# Side-chain swaps in a minibinder for a Streptomyces acyl carrier protein

The target was an acyl carrier protein from an unclassified Streptomyces, possibly one domain of a larger protein. Its site was largely helical, with a mostly nonpolar surface bordered by acidic side chains.

Target sequence: MTPHTPLHGEAPLHHWLTTHLAVYLDRRPENIEASMPLAEHGMDSVGALSLCGDIEDDFGISIEPSLVWGCSTVAQLVDHLARRGVDPDRGPLHTPPPGPS

Starting binder, 92 residues: SIVERIIIKLLRFLIRRRSTIKRFIIFWIEEEGMSKEEVEELLKQLAEEFVERFKRKVEAEYGVDEDIEEAFDEVKEILVEYFLEIIPEVLQ

Modelled complex:
């Protein structure tokens, strides 16, 4: 039984974030808690820039550094992106950046 | 080559994110209260960390090689110059 199962449930967006965060934080994906703030995982400037850049590249959304740098969690980032029009069922392999919506 | 492709991907990633980098510099100055000199030092460290991460990926696949080391040293110089030239644009 692994406590590291992503909290995203069925959503590819949760998986996308967890996978990318694991790389930025130099951790295994199972060690990324979806409800824990990114700062408590040890997010640094390289990680924050990489995450913001990958979100822009894959989803076409510019997010504020304070959103990533502050107390945001994976769950909160998913919610923010969904409110910006990202389909939570999107994966990095299937979807061009969203058009205007 | 694969090394060149990885270096090009790193460069494209960071160059494409110029506006994002500007927003981070503004955040560091205005929200974190960093001086220009502190931001310059942070950007130099950022370039070094990106280079080290990509270099380690290449070395894991191909082993340690002096040509690879030299290529990433050159990339680091390019990234440092690139990052530092953004600061005047923010401060204008």
């Amino acid at each position: 039984m692994t406590p590291h199962t992503p909290l995203h449930g069925e959503a590819p967006l949760h998986h996308w974030l967890t996978t990318h965060l694991a790389v930025y934080l130099d951790r295994r994906p199972e060690n990324i808690e979806a409800s824990m703030p990114l700062a408590e995982h040890g997010m640094d400037s390289v990680g924050a820039l990489s995450l913001c850049g990958d979100i822009e590249d894959d989803f076409g959304i510019s997010i504020e550094p304070s959103l990533v740098w502050g107390c945001s969690t994976v769950a909160q980032l998913v919610d923010h992106l969904a409110r910006r029009g990202v389909d939570p069922d999107r994966g990095p392999l299937h979807t061009p950046p969203p058009g205007p919506s | 080559s694969i090394v060149e492709r990885i270096i090009i991907k790193l460069l494209r990633f960071l160059i494409r994110r110029r506006s994002t980098i500007k927003r981070f510099i503004i955040f560091w100055i205005e929200e974190e209260g960093m001086s220009k000199e502190e931001v310059e030092e942070l950007l130099k460290q950022l370039a070094e960390e990106f280079v080290e991460r990509f270099k380690r990926k290449v070395e894991a696949e191909y082993g340690v090689d002096e040509d690879i080391e030299e290529a990433f040293d050159e990339v680091k110089e390019i990234l440092v110059e690139y990052f530092l030239e953004i600061i005047p644009e923010v401060l204008q």

On the target, Val46, Leu49, Pro65 and Trp69 supplied nonpolar surface, while Asp44, Glu56 and Asp57 supplied negative charge. The binder faced them with helices 1 and 2. All structures here were generated by a model, and all effects on binding were predicted from them, not measured. Each mutant was made from, and compared with, the best design so far, called the incumbent.

## Helix 1 near the acidic patch

The first swap was Arg17Tyr, in binder helix 1. The arginine lay against target Gly53 and formed a salt bridge with Asp57. With Arg17Tyr, the complex seemed more loosely bound in the prediction. No reliable pose emerged, so new contacts could not be assigned. Tyrosine is large but uncharged, and the loss of charge beside Asp57 was a plausible cause.

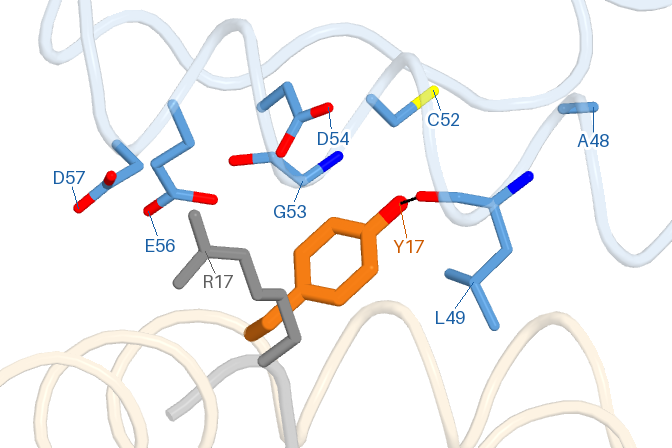
Arg17Tyr near target Gly53, Glu56 and Asp57, with the old side chain in gray, the new one in orange and target residues in blue. In every panel, a dashed line is a polar contact in that particular model; the discussion ignores those that don't recur across predictions.

Arg17Ala cut the same side chain, which reached target Gly53 and Asp57, back to a methyl group. Computationally, this mutant bound unfavorably compared with the incumbent. Its placement was also uncertain. Since a small replacement fared poorly too, tyrosine's bulk was probably not the whole explanation.

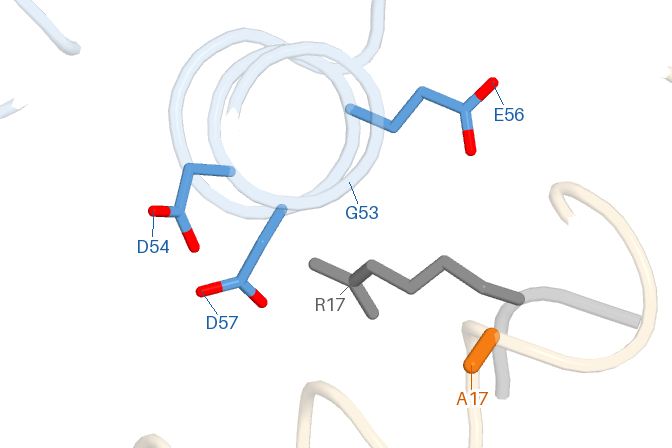
Arg17Ala near target Gly53, Glu56 and Asp57.

One helical turn along, binder Ile21 rested on target Leu49. Swapping in Ile21Thr was predicted to leave an about equally good binder. Threonine only grazed Leu49, and binder Phe13 lost contact with target Ser50, but binder Leu46 now met Leu49. That shared coverage may have offset the smaller, more polar side chain.

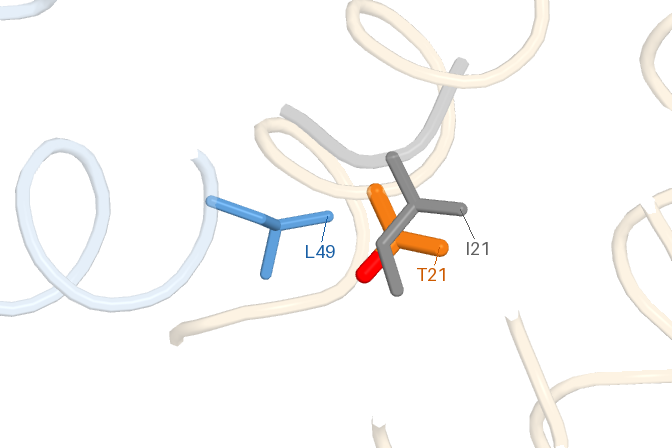
Ile21Thr beside target Leu49.

Arg17Thr placed a short polar residue where arginine had met target Gly53 and Asp57. Predicted binding strength seemed far lower than for the incumbent, and again the model could not settle on a pose. Aromatic, small and polar replacements all lacked arginine's positive charge on a long, flexible chain, which suggested that this combination suited the acidic patch.

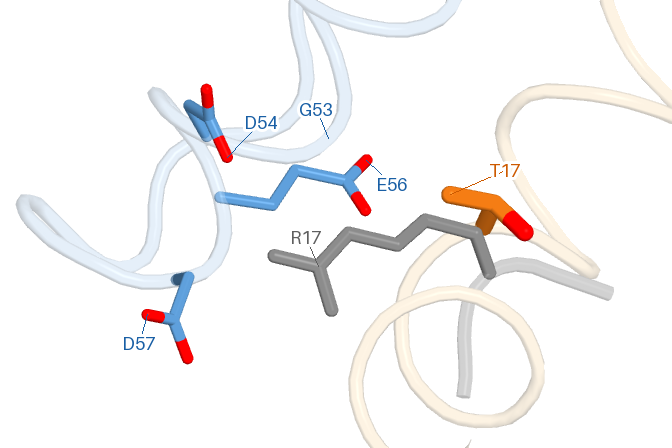
Arg17Thr near target Gly53, Glu56 and Asp57.

## Polar contacts and the rim

Arg53Lys altered binder helix 2, where the arginine formed a salt bridge with target Asp44, hydrogen-bonded to the backbone of Tyr24 and lay against Val46. The computed effect on binding was roughly neutral. Lysine kept only a glancing contact with Val46. The arginine's particular bonds therefore appeared dispensable, perhaps because a flexible, positive side chain remained near Asp44.

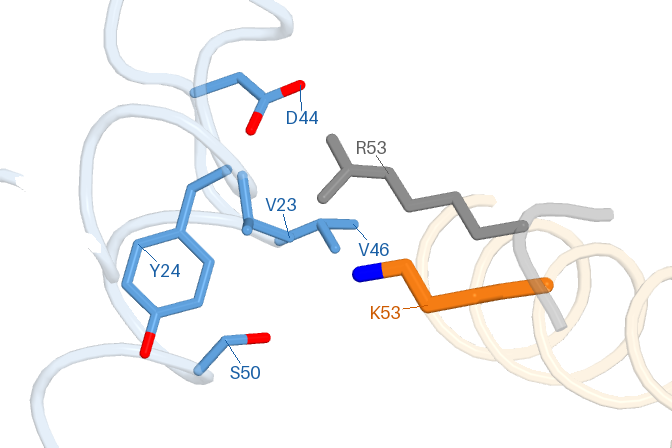
Arg53Lys near target Tyr24, Asp44 and Val46.

Arg23Ser, in binder helix 1, removed a side chain that was paired with target Glu56. On the computed evidence, the swap made little difference to binding. Serine sat against target Pro65 instead. Salt bridges at the edge of an interface often contribute little because water competes for both charges, and this may have been such a case.

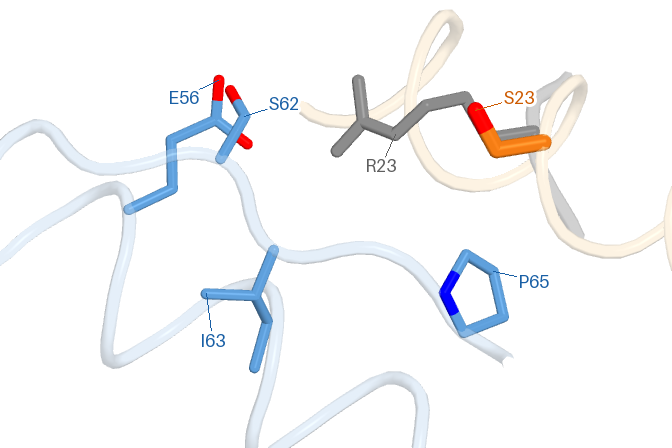
Arg23Ser near target Glu56 and Pro65.

Binder Thr20 touched target Leu49 and hydrogen-bonded to Glu56. With Thr20Arg, the modelled complex seemed much more loosely bound. The mutant had no dependable pose from which to read contacts. Although arginine complements an acidic surface in charge, it was probably too large for a place where compact threonine served both a nonpolar and a polar neighbor.

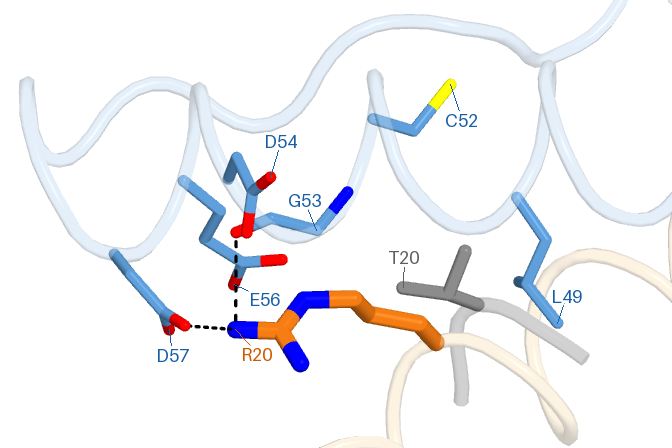
Thr20Arg near target Leu49, Cys52, Gly53 and Glu56.

Phe27Met changed a helix 1 residue that lay across target Pro65, Ser66 and Trp69. Computationally, the mutant bound favorably compared with the incumbent, and it took over that role. Methionine kept the same partners, while binder Trp28 gained contact with target Ser45 and Trp69; the salt bridge from binder Arg53 to target Asp44 disappeared. A flexible chain in place of a rigid ring may have let the neighboring tryptophan settle onto the target.

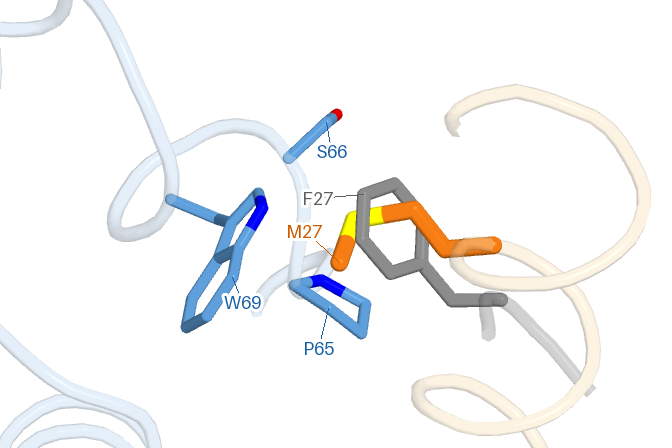
Phe27Met against target Pro65, Ser66 and Trp69.

## Helix 2 and the surroundings of Leu49

With Met27 carried forward, Phe50His changed a helix 2 ring that covered target Val46 and Leu49. The swap was predicted to leave a weaker binder. Histidine merely brushed target Ser50. Binder Leu46 shifted its contact from target Ser45 to Leu49, and binder Arg17 gained a salt bridge with target Asp54. These changes apparently could not make up for putting a smaller, polar ring over nonpolar side chains.

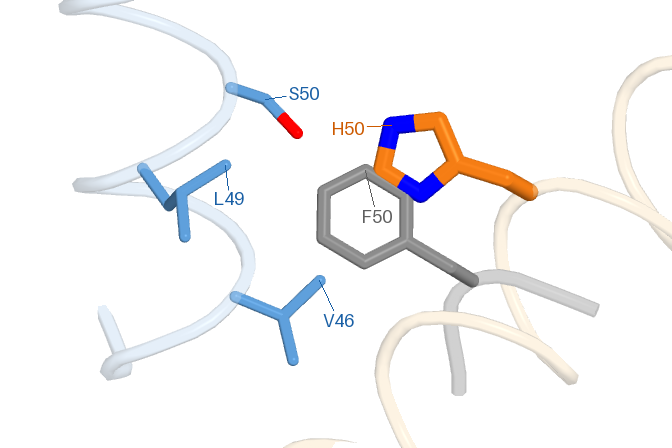
Phe50His near target Val46, Leu49 and Ser50.

Phe54Ala removed a ring from binder helix 2 that had no persistent contact with the target. Predicted binding strength seemed higher than for the incumbent, and the swap was kept alongside Met27. Alanine made no steady contact either. Binder Arg53 regained its salt bridge with target Asp44, while binder Arg17 lost a hydrogen bond to the backbone of target Gly53. The benefit was presumably indirect, perhaps through how the binder's helices packed, but the contacts did not establish a cause.

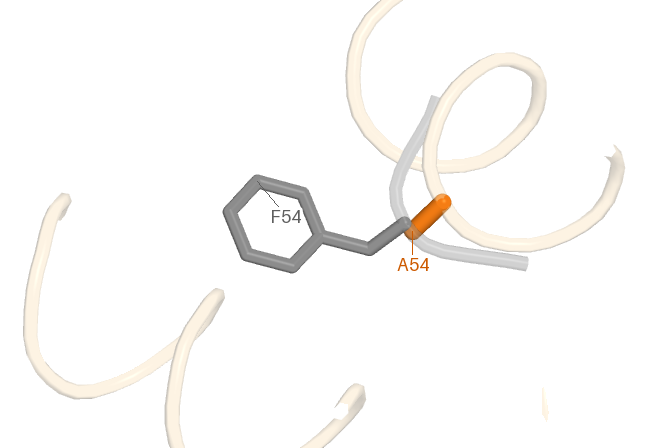
Phe54Ala, with no target residue close enough to be drawn.

Leu14Phe enlarged a helix 1 residue that only skimmed target Leu49. The predicted effect on binding was strongly negative. Phenylalanine did pack against Leu49, and binder Arg17 recovered its hydrogen bond to the target Gly53 backbone. However, binder Thr20 lost Leu49, and binder Arg53 lost its bond to the target Tyr24 backbone. The ring probably crowded a surface that was already well covered.

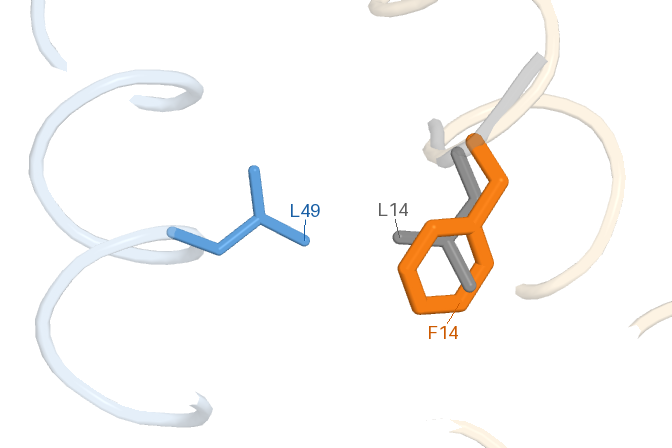
Leu14Phe beside target Leu49.

Arg53Phe replaced the binder arginine that engaged target Tyr24, Asp44 and Val46. Judged by the prediction, this was a large loss for binding. The ring made only slight contact with target Val23. Elsewhere, binder Phe13 lost target Gly53, binder Trp28 lost target Ser45, and binder Arg17 traded a salt bridge with target Glu56 for a hydrogen bond to the Gly53 backbone. Since lysine had been tolerated in the starting design, the position seemed to need positive charge or flexibility more than arginine itself.

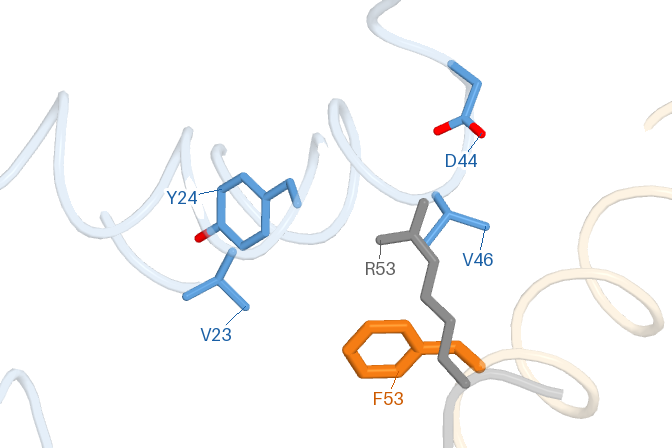
Arg53Phe near target Val23, Tyr24, Asp44 and Val46.

Binder Leu42, in helix 2, lay just within reach of target Ser45. With Leu42Tyr, the predicted complex seemed more loosely bound. Tyrosine reached target Trp69, but binder Phe13, Arg17 and Trp28 showed the same contact changes as in the preceding mutant. The new aromatic contact may have come at the cost of shifting helix 1 from its seat.

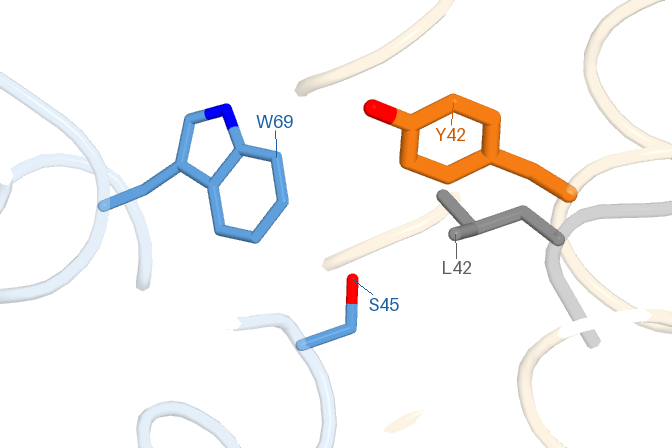
Leu42Tyr near target Ser45 and Trp69.

## The nonpolar face of helix 1

Phe13His changed a binder ring that lay over target Ser50 and Gly53. Computationally, the mutant bound very unfavorably compared with the incumbent. Histidine touched target Asp57 instead of those residues. Glycine leaves an open patch on a helix that a broad ring can cover, and the smaller, more polar histidine apparently did this poorly.

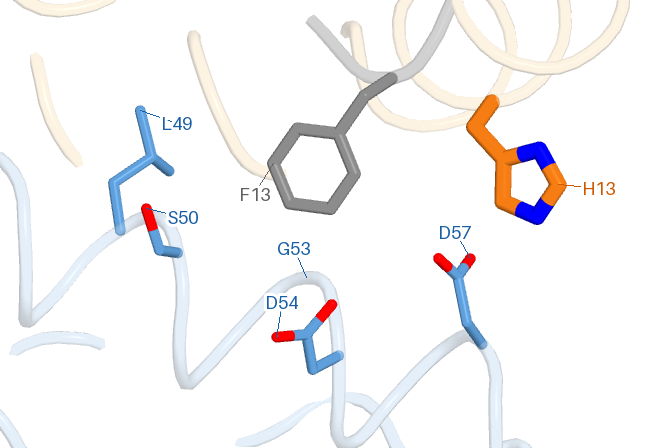
Phe13His near target Ser50, Gly53 and Asp57.

Phe13Trp put a larger ring over the same target residues, Ser50 and Gly53. This swap was predicted to leave a stronger binder, and it joined Met27 and Ala54 in the incumbent. Tryptophan kept both contacts, extended to target Leu49 and the loop residues Gly99 and Pro100, and hydrogen-bonded to Asp57. Histidine can also donate a hydrogen bond, so the advantage probably lay in combining a donor with a wide nonpolar face.

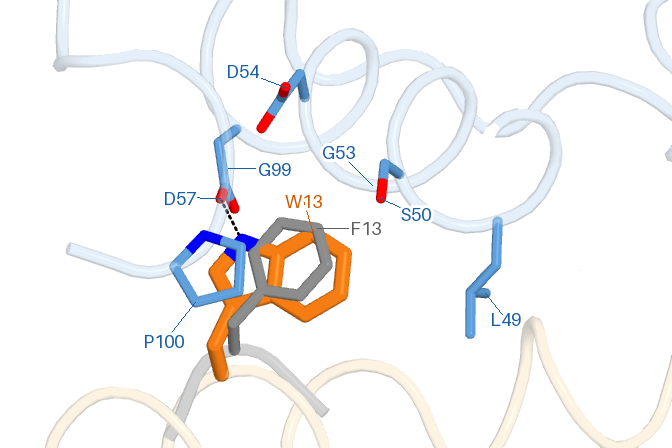
Phe13Trp near target Leu49, Ser50, Gly53, Asp57, Gly99 and Pro100.

Phe24Asn replaced a binder ring nestled among target Ala48, Leu49, Cys52 and Pro65. Predicted binding strength seemed far lower than for the incumbent. The model gave no trustworthy pose. A short amide would be expected to leave this nonpolar hollow underfilled and to find few hydrogen-bonding partners there.

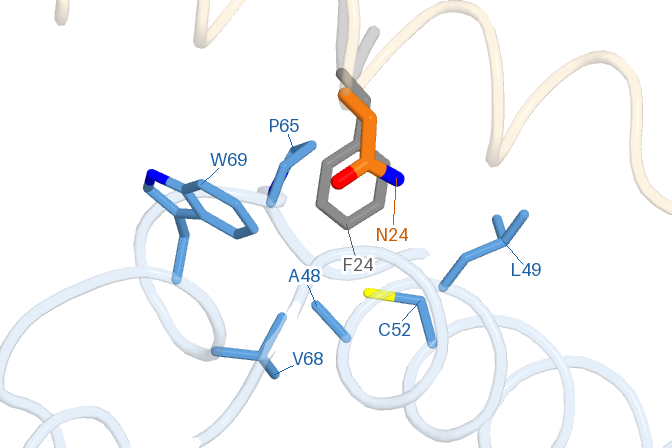
Phe24Asn, laid onto the earlier design's pose, near target Ala48, Leu49, Cys52 and Pro65.

Met27Val shortened the binder side chain that spanned target Pro65, Ser66 and Trp69. The computed effect on binding was strongly negative. Valine retained only Pro65, and binder Glu32 also lost its contact with target Trp69. Both phenylalanine and methionine had reached across this patch, so valine was probably too short, and its branching near the backbone is also less suited to a helix.

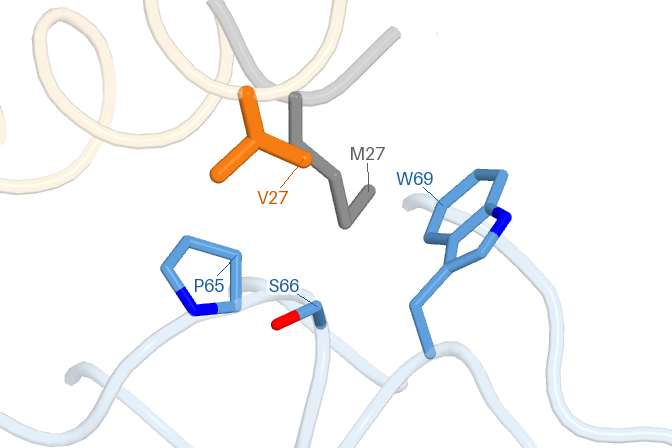
Met27Val near target Pro65, Ser66 and Trp69.

## The assembled interface

The best design overall carried Phe13Trp/Phe27Met/Phe54Ala. It was predicted to bind far better than the starting design, and its interface was modelled with confidence.

Final binder: SIVERIIIKLLRWLIRRRSTIKRFIIMWIEEEGMSKEEVEELLKQLAEEFVERAKRKVEAEYGVDEDIEEAFDEVKEILVEYFLEIIPEVLQ

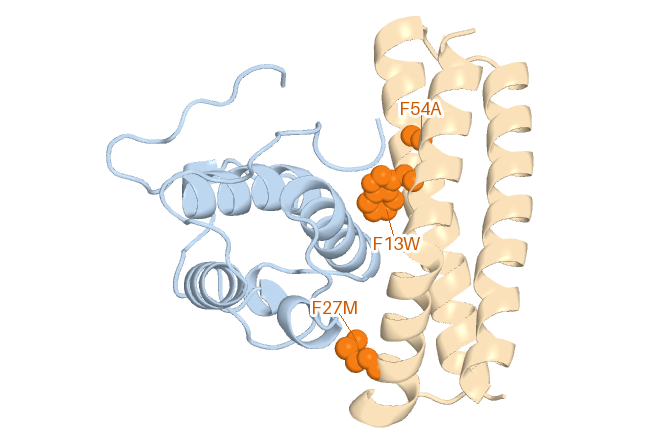
The whole final complex, with the target in pale blue, the binder in pale orange and the side chains that differ from the start as orange spheres.

## What the target wants from a binder

The predictions favored nonpolar coverage of the target surface around Val46 and Leu49. Phenylalanine suited binder position 24, in the hollow by target Cys52 and Pro65, and position 50, over target Val46 and Leu49. At binder position 13, tryptophan did best, covering target Gly53 and bonding to Asp57. Position 27 favored a long, flexible, nonpolar chain that could reach target Trp69.

Charge was favored at particular places. Binder position 17 preferred arginine facing target Glu56 and Asp57, while position 53, near target Asp44, accepted arginine or lysine. Compact threonine suited binder position 20. Positions 21 and 23 tolerated smaller polar residues, and position 54, away from the target, did better with alanine than with phenylalanine.

The predictions argued against small or polar replacements for the binder's main rings, against removing the charge at positions 17 and 53, and against shortening position 27. They also disfavored extra bulk at binder positions 14, 20 and 42, even where the larger side chain made a new contact of its own.